# Fitting an antibody to an Oceanobacillus lipoprotein

The surface this antibody covers is made of helices and adjoining loops, with exposed aromatic rings lying near acidic side chains. It belongs to the target, a putative host cell surface-exposed lipoprotein from Oceanobacillus containing an Ltp-like helix-turn-helix region. All the complexes described here are modeled, and their binding outcomes are predicted rather than measured.

Target sequence: MSVSQENAIRQAESYLDFSAFSKSGLIEQLEYEGFSKEDATFAVENIEVDWRAQAVLHAESYLDFSGFSRSGLIDQLLYEGHSEADANYAAEQVGL

Starting antibody Fv: VH: EVQLVESGGALVQPGRSLRLSCAASGFTIGNSDMHWVRQAPGKGLEWVSGIMAFDGFIGYADSVKGRFTISRDNAKNSLYLQVNSLRAEDTALYYCVKDERITLGSSYTVLLFSYWGQGTLVTVSS VL: DIVMTQFPLSLPVTPGEPASISCRSSQSLVRVSGANLLDWYLQKPGQSPQLLIYLASNRYSGVPDRFSGSGSGTDFTLKISRVEAEDVGVYYCMQYYSGRTFGQGTRLEIK

Modelled complex:
Amino acid sequence: MSVSQENAIRQAESYLDFSAFSKSGLIEQLEYEGFSKEDATFAVENIEVDWRAQAVLHAESYLDFSGFSRSGLIDQLLYEGHSEADANYAAEQVGL
Amino acid sequence: EVQLVESGGALVQPGRSLRLSCAASGFTIGNSDMHWVRQAPGKGLEWVSGIMAFDGFIGYADSVKGRFTISRDNAKNSLYLQVNSLRAEDTALYYCVKDERITLGSSYTVLLFSYWGQGTLVTVSS
Amino acid sequence: DIVMTQFPLSLPVTPGEPASISCRSSQSLVRVSGANLLDWYLQKPGQSPQLLIYLASNRYSGVPDRFSGSGSGTDFTLKISRVEAEDVGVYYCMQYYSGRTFGQGTRLEIK
């Protein structure tokens, strides 16, 4: 594992300490930070993350700011890159 | 050490505008959900607006929609609330609030209003 | 919208005695996980609010163990086992099941 790959992993773990992400959203956040797509993808694929649980946390974050219909919340989570299955699961878990 | 310092509150006439500021230190403002909460004199607390970490999703209370605009400037590590068309009922102490993520056990994560500034006072008076 | 109702609104207490504050929500605050999305805050005179209890029953860091929270669903209680002079202030419950809504506050005073 290269130094660049190790740094990308540490940054990914740090981002997850601050907020919820979809898999593709975390890769994009790492690219925004300046990591190559290859290193960002490697990092996100080499950390242990429950992406379904991330969708639930993300849904709860949105509910802090606004009420949502079930379909509206699912659409927002899909826009953020969560899978349809995870977005539906998250909507159910937050009572929508 | 997390610190939040609000400024920009003033005594103004109805219909005027103000820009409230919150200077943050001890953390990167773009990595946290940030909120404004207000308290009218002798009254309770009311959530006003918030901006989500990273993607910047924005919420407003119904009482301020269309009149207030929340924003942040990551380069200055600051949160703003543009308060337009001020009314007497907007008279309040305005707090800047940072959330904190808390994980309980293996699966429960919540976002708590753990850090509050000292507030900046807006008085709207004829 | 979720309405939060606190009682009593005013609570005079003799130092050293217990105190109990109630909070009721217009709908259940329980997620499928079983978590109750209800927090308690104290605002001391001239100060900003400070978090006391989160998820109905968990003490926030640095909060004395004389403070405890209980309840589930729509009915929640904050208890102070022995009131001290520094506990004077206004206590707020807040729901965050959908949006964030505070109760109207309970003013605790030493009599």

HC and LC mark the binder's heavy- and light-chain residues. Numbering is sequential along each chain and follows no antibody convention.

## 1. HC Gly59 and HC Ser106

With alanine in place of HC Gly59 and proline in place of HC Ser106, the predicted interaction is reinforced. In CDR-H2, glycine only grazes target Phe65, whereas alanine's methyl group rests against the ring. LC Ser98 also gains a hydrogen bond to the backbone of target Gly67. HC position 106, in CDR-H3, makes no lasting contact either way, although proline may stiffen the loop. Neither replacement can be credited alone, and both are carried forward.

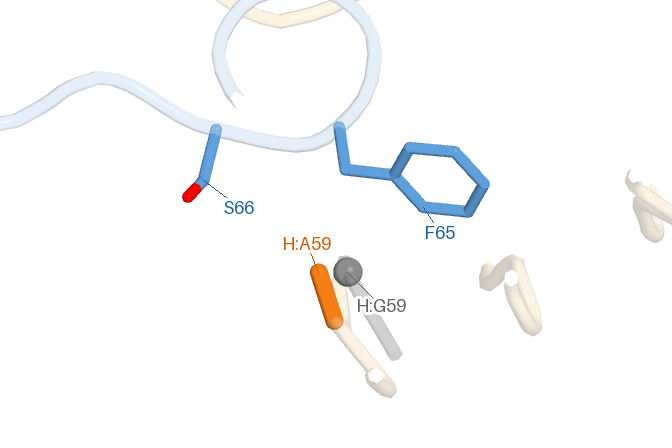
Alanine in place of HC Gly59 beside target Phe65 and Ser66, with the old residue gray, the new orange and the target blue. In every panel, a dashed line is a polar contact in that particular model; a bond that most other predictions lack is treated as absent in the text.

## 2. HC Leu111

Compared with the running best, the binder carrying asparagine in place of HC Leu111 shows a gain in predicted affinity. This CDR-H3 leucine merely brushes target Ser61 and Asp64, while asparagine hydrogen-bonds to Asp64. A close approach between that acid and HC Asp99 also disappears. An amide probably suits the carboxylate better than a hydrocarbon does. The replacement is kept.

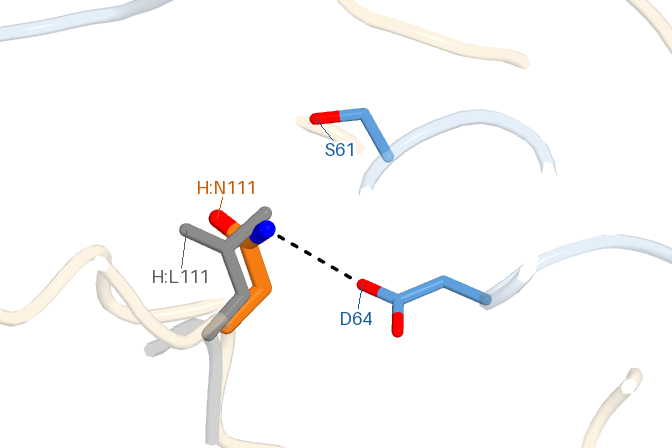
Asparagine in place of HC Leu111, with target Ser61 and Asp64.

## 3. LC Ser98

For valine in place of LC Ser98, the computed verdict is neutral for binding. Both residues skim target Leu63, Ser66 and Gly67 from CDR-L3, suggesting that the serine hydroxyl contributes little. Contacts lost at LC Arg31 and LC Arg100 carry no evident cost. Serine stays.

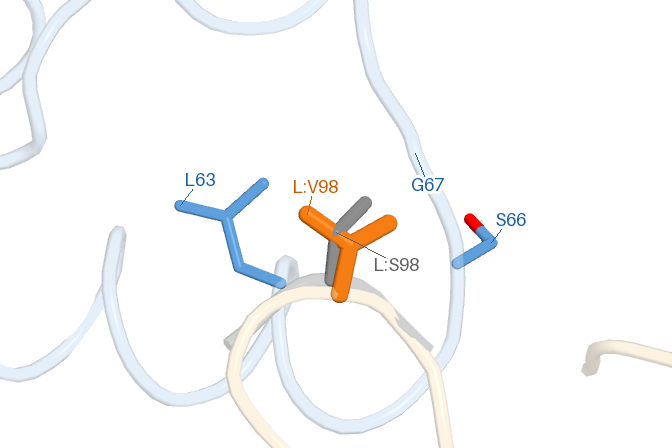
Valine in place of LC Ser98, with target Leu63, Ser66 and Gly67.

## 4. HC Asp33

The variant with glutamate in place of HC Asp33 is predicted to be strongly affinity-lowering. Either CDR-H1 acid lies against target Phe65 and near the like-charged Asp64, so the local contacts do not explain the result. The longer side chain may displace its neighbors, since HC Arg101 and LC Arg31 lose hydrogen bonds to the target backbone at Asp17 and Val94, respectively. Aspartate stays.

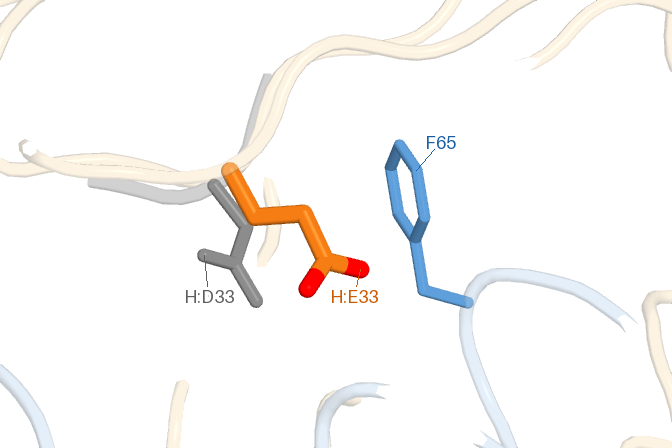
Glutamate in place of HC Asp33, with target Phe65.

## 5. HC Asp33, HC Phe57 and LC Ser98

A variant with threonine in place of HC Asp33, proline in place of HC Phe57 and arginine in place of LC Ser98 is expected to bind much more weakly than the running best. Threonine removes a like charge near target Asp64, and arginine makes only glancing contacts. In CDR-H2, proline gives up phenylalanine's packing against target Phe65 and Phe68, while HC Asp55 loses its hydrogen bond to target Tyr62. Lost aromatic packing is a plausible cause, though not an isolated one. None is kept.

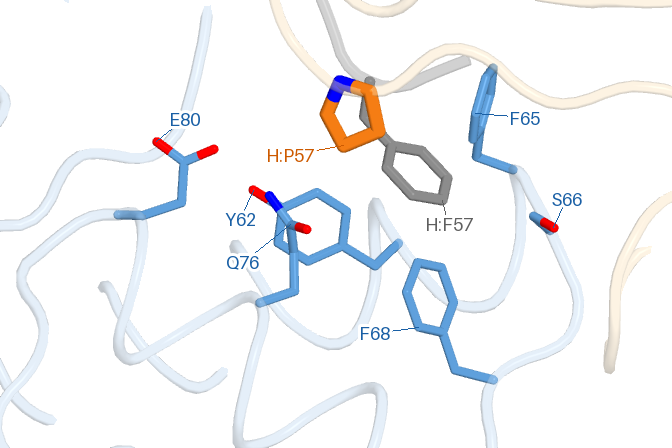
Proline in place of HC Phe57, with target Tyr62, Phe65, Phe68 and Gln76.

## 6. HC Asn31, LC Leu37 and LC Tyr96

With phenylalanine in place of HC Asn31, tyrosine in place of LC Leu37 and histidine in place of LC Tyr96, modeled affinity is higher than that of the running best. The CDR-H1 phenylalanine retains contact with target Phe18 and adds Tyr15. In CDR-L1, tyrosine hydrogen-bonds to target Glu60, where leucine has no stable partner. In CDR-L3, histidine turns a faint contact with target Asp64 into a hydrogen bond.

Elsewhere, LC Arg100 gains a hydrogen bond to the backbone of target Asp64, and LC Arg31 loses its bond to target Val94. Pairing rings with rings and donors with acids probably helps, but the contributions cannot be separated. All three replacements are carried forward.

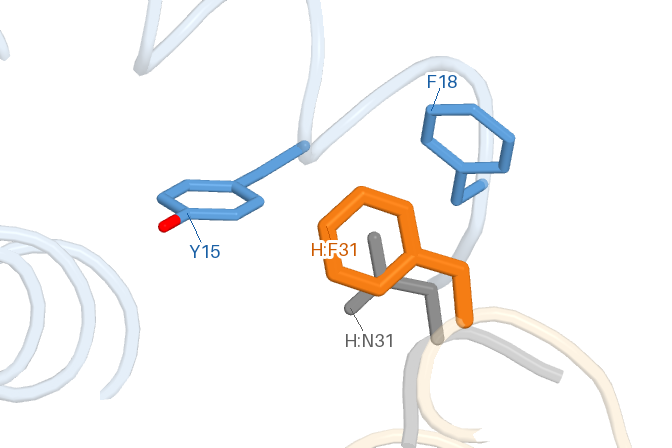
Phenylalanine in place of HC Asn31, with target Tyr15 and Phe18.

## 7. HC Phe54, HC Phe57 and LC Val32

With tryptophan in place of HC Phe54, glycine in place of HC Phe57 and threonine in place of LC Val32, the predicted interaction is severely undermined. In the running best, HC Phe54 of CDR-H2 nestles among target Tyr15, Phe18, Ser19, Phe21 and Gln29. HC Phe57 covers target Tyr62, Phe65, Phe68 and Gln76, and LC Val32 meets target Gln93. The variant cannot be placed reliably on the target, so crowding by tryptophan or a gap left by glycine remains conjecture. It is discarded.

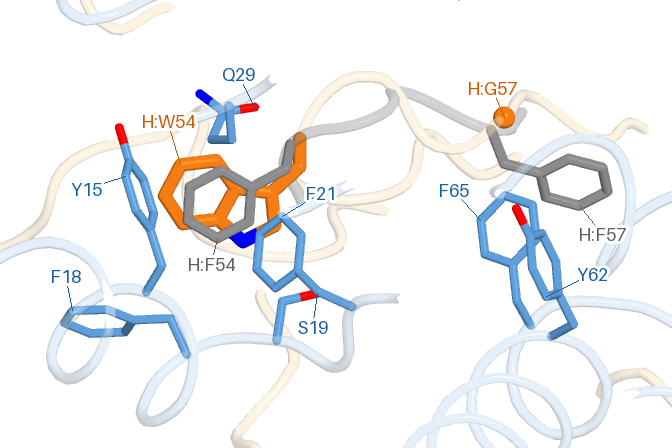
Tryptophan in place of HC Phe54 and glycine in place of HC Phe57, with target Tyr15, Phe18, Phe21, Tyr62 and Phe65.

## 8. LC Arg31 and LC Gly99

Compared with the running best, the binder carrying lysine in place of LC Arg31 and histidine in place of LC Gly99 shows a large loss of predicted affinity. Lysine preserves the CDR-L1 salt bridge to target Glu60 but leaves Val94. Histidine forfeits the CDR-L3 glycine's backbone hydrogen bond to target Leu63. LC Tyr37 and LC His96 also lose their hydrogen bonds, suggesting a wider shift in the light chain's fit. Neither replacement is kept.

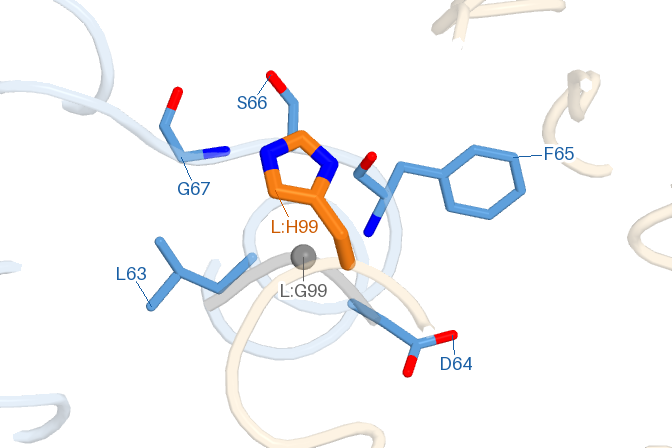
Histidine in place of LC Gly99, with target Leu63 through Gly67.

## 9. LC Ser98

For tyrosine in place of LC Ser98, the computed verdict is destabilizing for binding. The ring presses against target Leu63 and Gly67, which serine only skims, but LC Arg100 loses its hydrogen bond to the backbone of target Asp64. Since the smaller valine is tolerated in variant 3, tyrosine's bulk may be disturbing the loop. Serine stays.

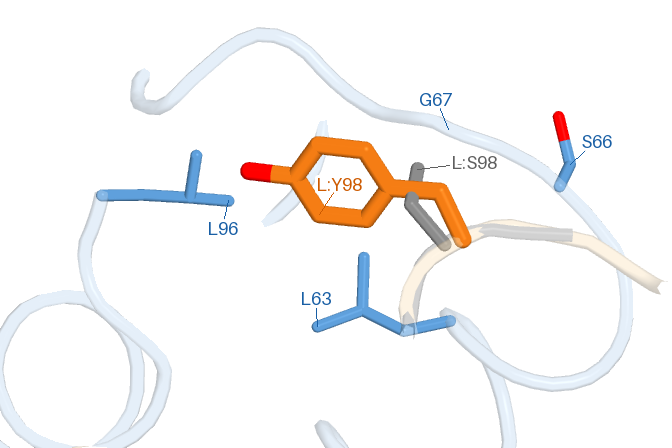
Tyrosine in place of LC Ser98, with target Leu63, Ser66, Gly67 and Leu96.

## 10. LC Gly99

The variant with proline in place of LC Gly99 is predicted to be strongly affinity-lowering. The backbone hydrogen bond to target Leu63 disappears, as does the bond from LC Tyr37 to target Glu60. Proline lacks a backbone NH, but histidine has one and also loses the Leu63 bond, so glycine's small size or flexibility probably matters. Glycine stays.

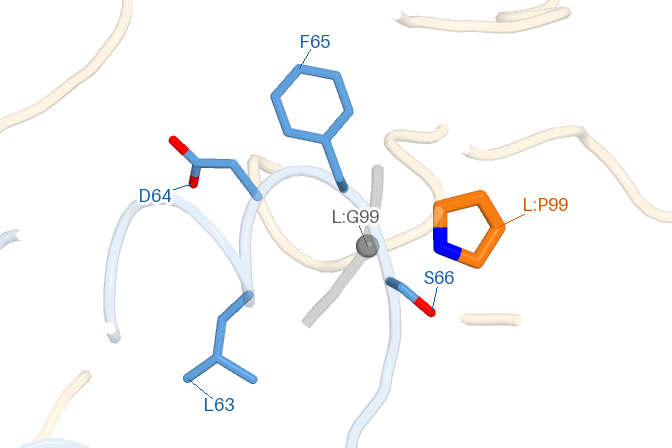
Proline in place of LC Gly99, with target Leu63 through Ser66.

## 11. LC Val32

The variant with proline in place of LC Val32 is expected to bind on par with the running best. From CDR-L1, valine touches target Gln93, and proline adds Val94 and Gly95. Extra contact near the end of the target chain apparently earns little. Valine stays.

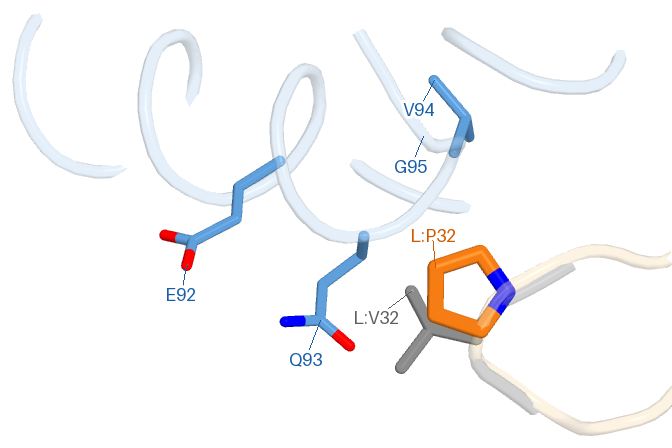
Proline in place of LC Val32, with target Glu92 through Gly95.

## 12. HC Phe57 and LC Tyr37

With leucine in place of HC Phe57 and glycine in place of LC Tyr37, modeled affinity is far lower than that of the running best. Leucine still reaches target Tyr62, Phe65 and Phe68, but misses Gln76 and offers no flat aromatic face. Glycine removes the hydrogen bond to target Glu60. Either loss may matter, and neither replacement is kept.

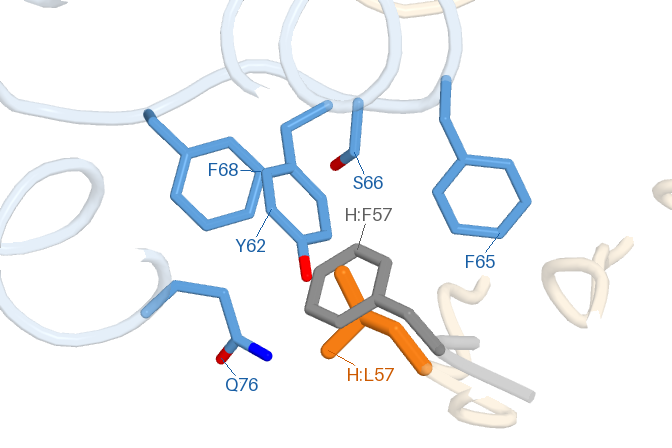
Leucine in place of HC Phe57, with target Tyr62, Phe65, Phe68 and Gln76.

## 13. HC Met52, HC Phe54 and HC Arg101

With leucine in place of both HC Met52 and HC Phe54, and phenylalanine in place of HC Arg101, the predicted interaction is greatly undermined. In CDR-H2, HC Leu52 loses target Ser61, and HC Leu54 retains only target Tyr15 and Phe21. The CDR-H3 phenylalanine keeps arginine's contacts with target Phe18 and Ser19 and adds Asp17, but brings no positive charge to that acid. Thinner packing and lost charge may both contribute. None is kept.

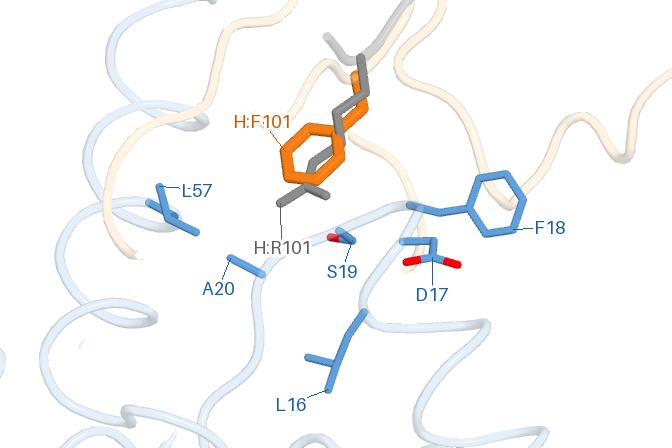
Phenylalanine in place of HC Arg101, with target Leu16 through Ala20 and Leu57.

## 14. HC Phe57, HC Tyr108 and LC Gly99

Compared with the running best, the binder carrying valine in place of HC Phe57, phenylalanine in place of HC Tyr108 and arginine in place of LC Gly99 shows a steep loss of predicted affinity. The short valine scarcely reaches the patch around target Phe65, and arginine loses the backbone bond to target Leu63. These are likelier causes than the CDR-H3 replacement, where either ring only grazes target Leu57. The running best stands.

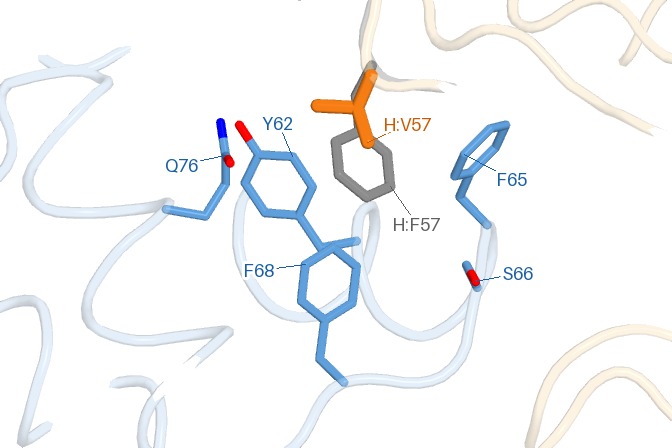
Valine in place of HC Phe57, with target Tyr62, Phe65, Phe68 and Gln76.

## 15. LC Arg31, LC Tyr37 and LC Arg100

For leucine in place of LC Arg31, phenylalanine in place of LC Tyr37 and serine in place of LC Arg100, the computed verdict is strongly destabilizing for binding. Target Glu60 loses its salt bridge to LC Arg31 and its hydrogen bond to LC Tyr37. In CDR-L3, serine gives up arginine's salt bridge, hydrogen bond and packing with target Asp64. Stripping partners from both acids probably explains the decline. None is kept.

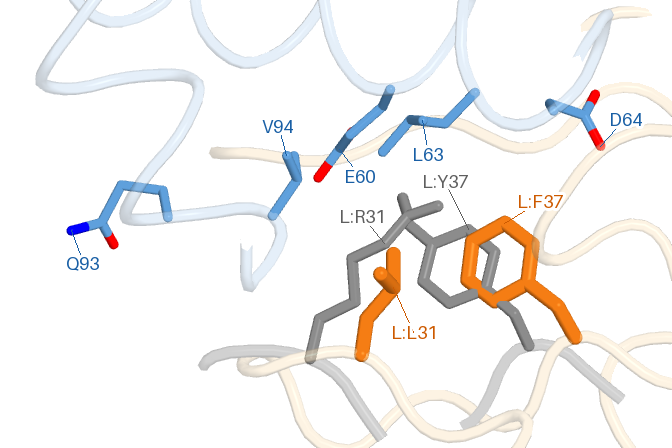
Leucine in place of LC Arg31 and phenylalanine in place of LC Tyr37, with target Glu60, Asp64 and Val94.

## 16. HC Phe54

The variant with histidine in place of HC Phe54 is predicted to be affinity-lowering. Histidine keeps target Tyr15 and Phe21 but loses Phe18, Ser19 and Gln29, just as leucine does in variant 13. The smaller, more polar ring apparently fills the site less well. Phenylalanine stays.

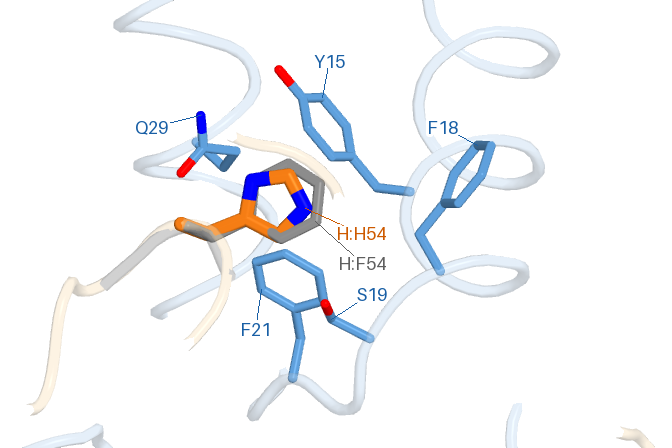
Histidine in place of HC Phe54, with target Tyr15, Phe18, Ser19, Phe21 and Gln29.

## The final design

The best design overall is variant 6, predicted to bind far better than the start. Its replacements are HC Phe31, HC Ala59, HC Pro106, HC Asn111, LC Tyr37 and LC His96.

Final sequence: VH: EVQLVESGGALVQPGRSLRLSCAASGFTIGFSDMHWVRQAPGKGLEWVSGIMAFDGFIAYADSVKGRFTISRDNAKNSLYLQVNSLRAEDTALYYCVKDERITLGPSYTVNLFSYWGQGTLVTVSS VL: DIVMTQFPLSLPVTPGEPASISCRSSQSLVRVSGANYLDWYLQKPGQSPQLLIYLASNRYSGVPDRFSGSGSGTDFTLKISRVEAEDVGVYYCMQHYSGRTFGQGTRLEIK

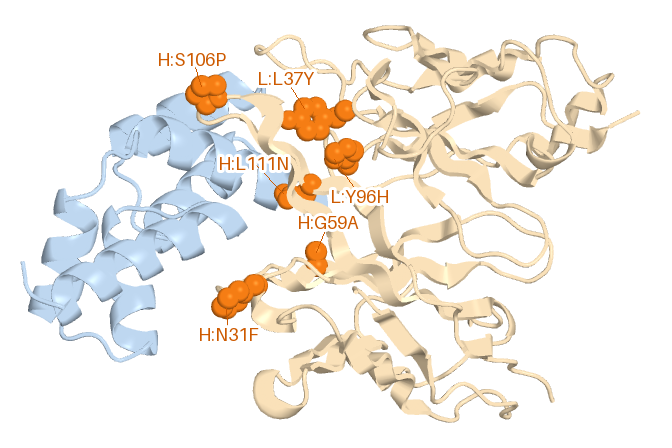
The final complex, with the target pale blue, the binder pale orange and side chains that differ from the start as orange spheres.

## What the target wants

The predictions favor heavy-chain rings over the target's aromatic patches. HC Phe31 and HC Phe54 cover target Tyr15 and Phe18, while HC Phe57 covers the patch around target Phe65, alongside the nonpolar HC Met52 and HC Ala59.

They also favor positive charges and hydrogen-bond donors around the target's acids: LC Arg31 and LC Tyr37 for Glu60, and LC Arg100, LC His96 and HC Asn111 for Asp64. Of the residues tried at LC position 99, only glycine keeps the backbone bond to target Leu63.

Single replacements argue against glutamate at HC 33, histidine at HC 54, tyrosine at LC 98 and proline at LC 99. Removing the ring of HC Phe57 or the partners of the target's acids is also disfavored, although that evidence comes from combined replacements.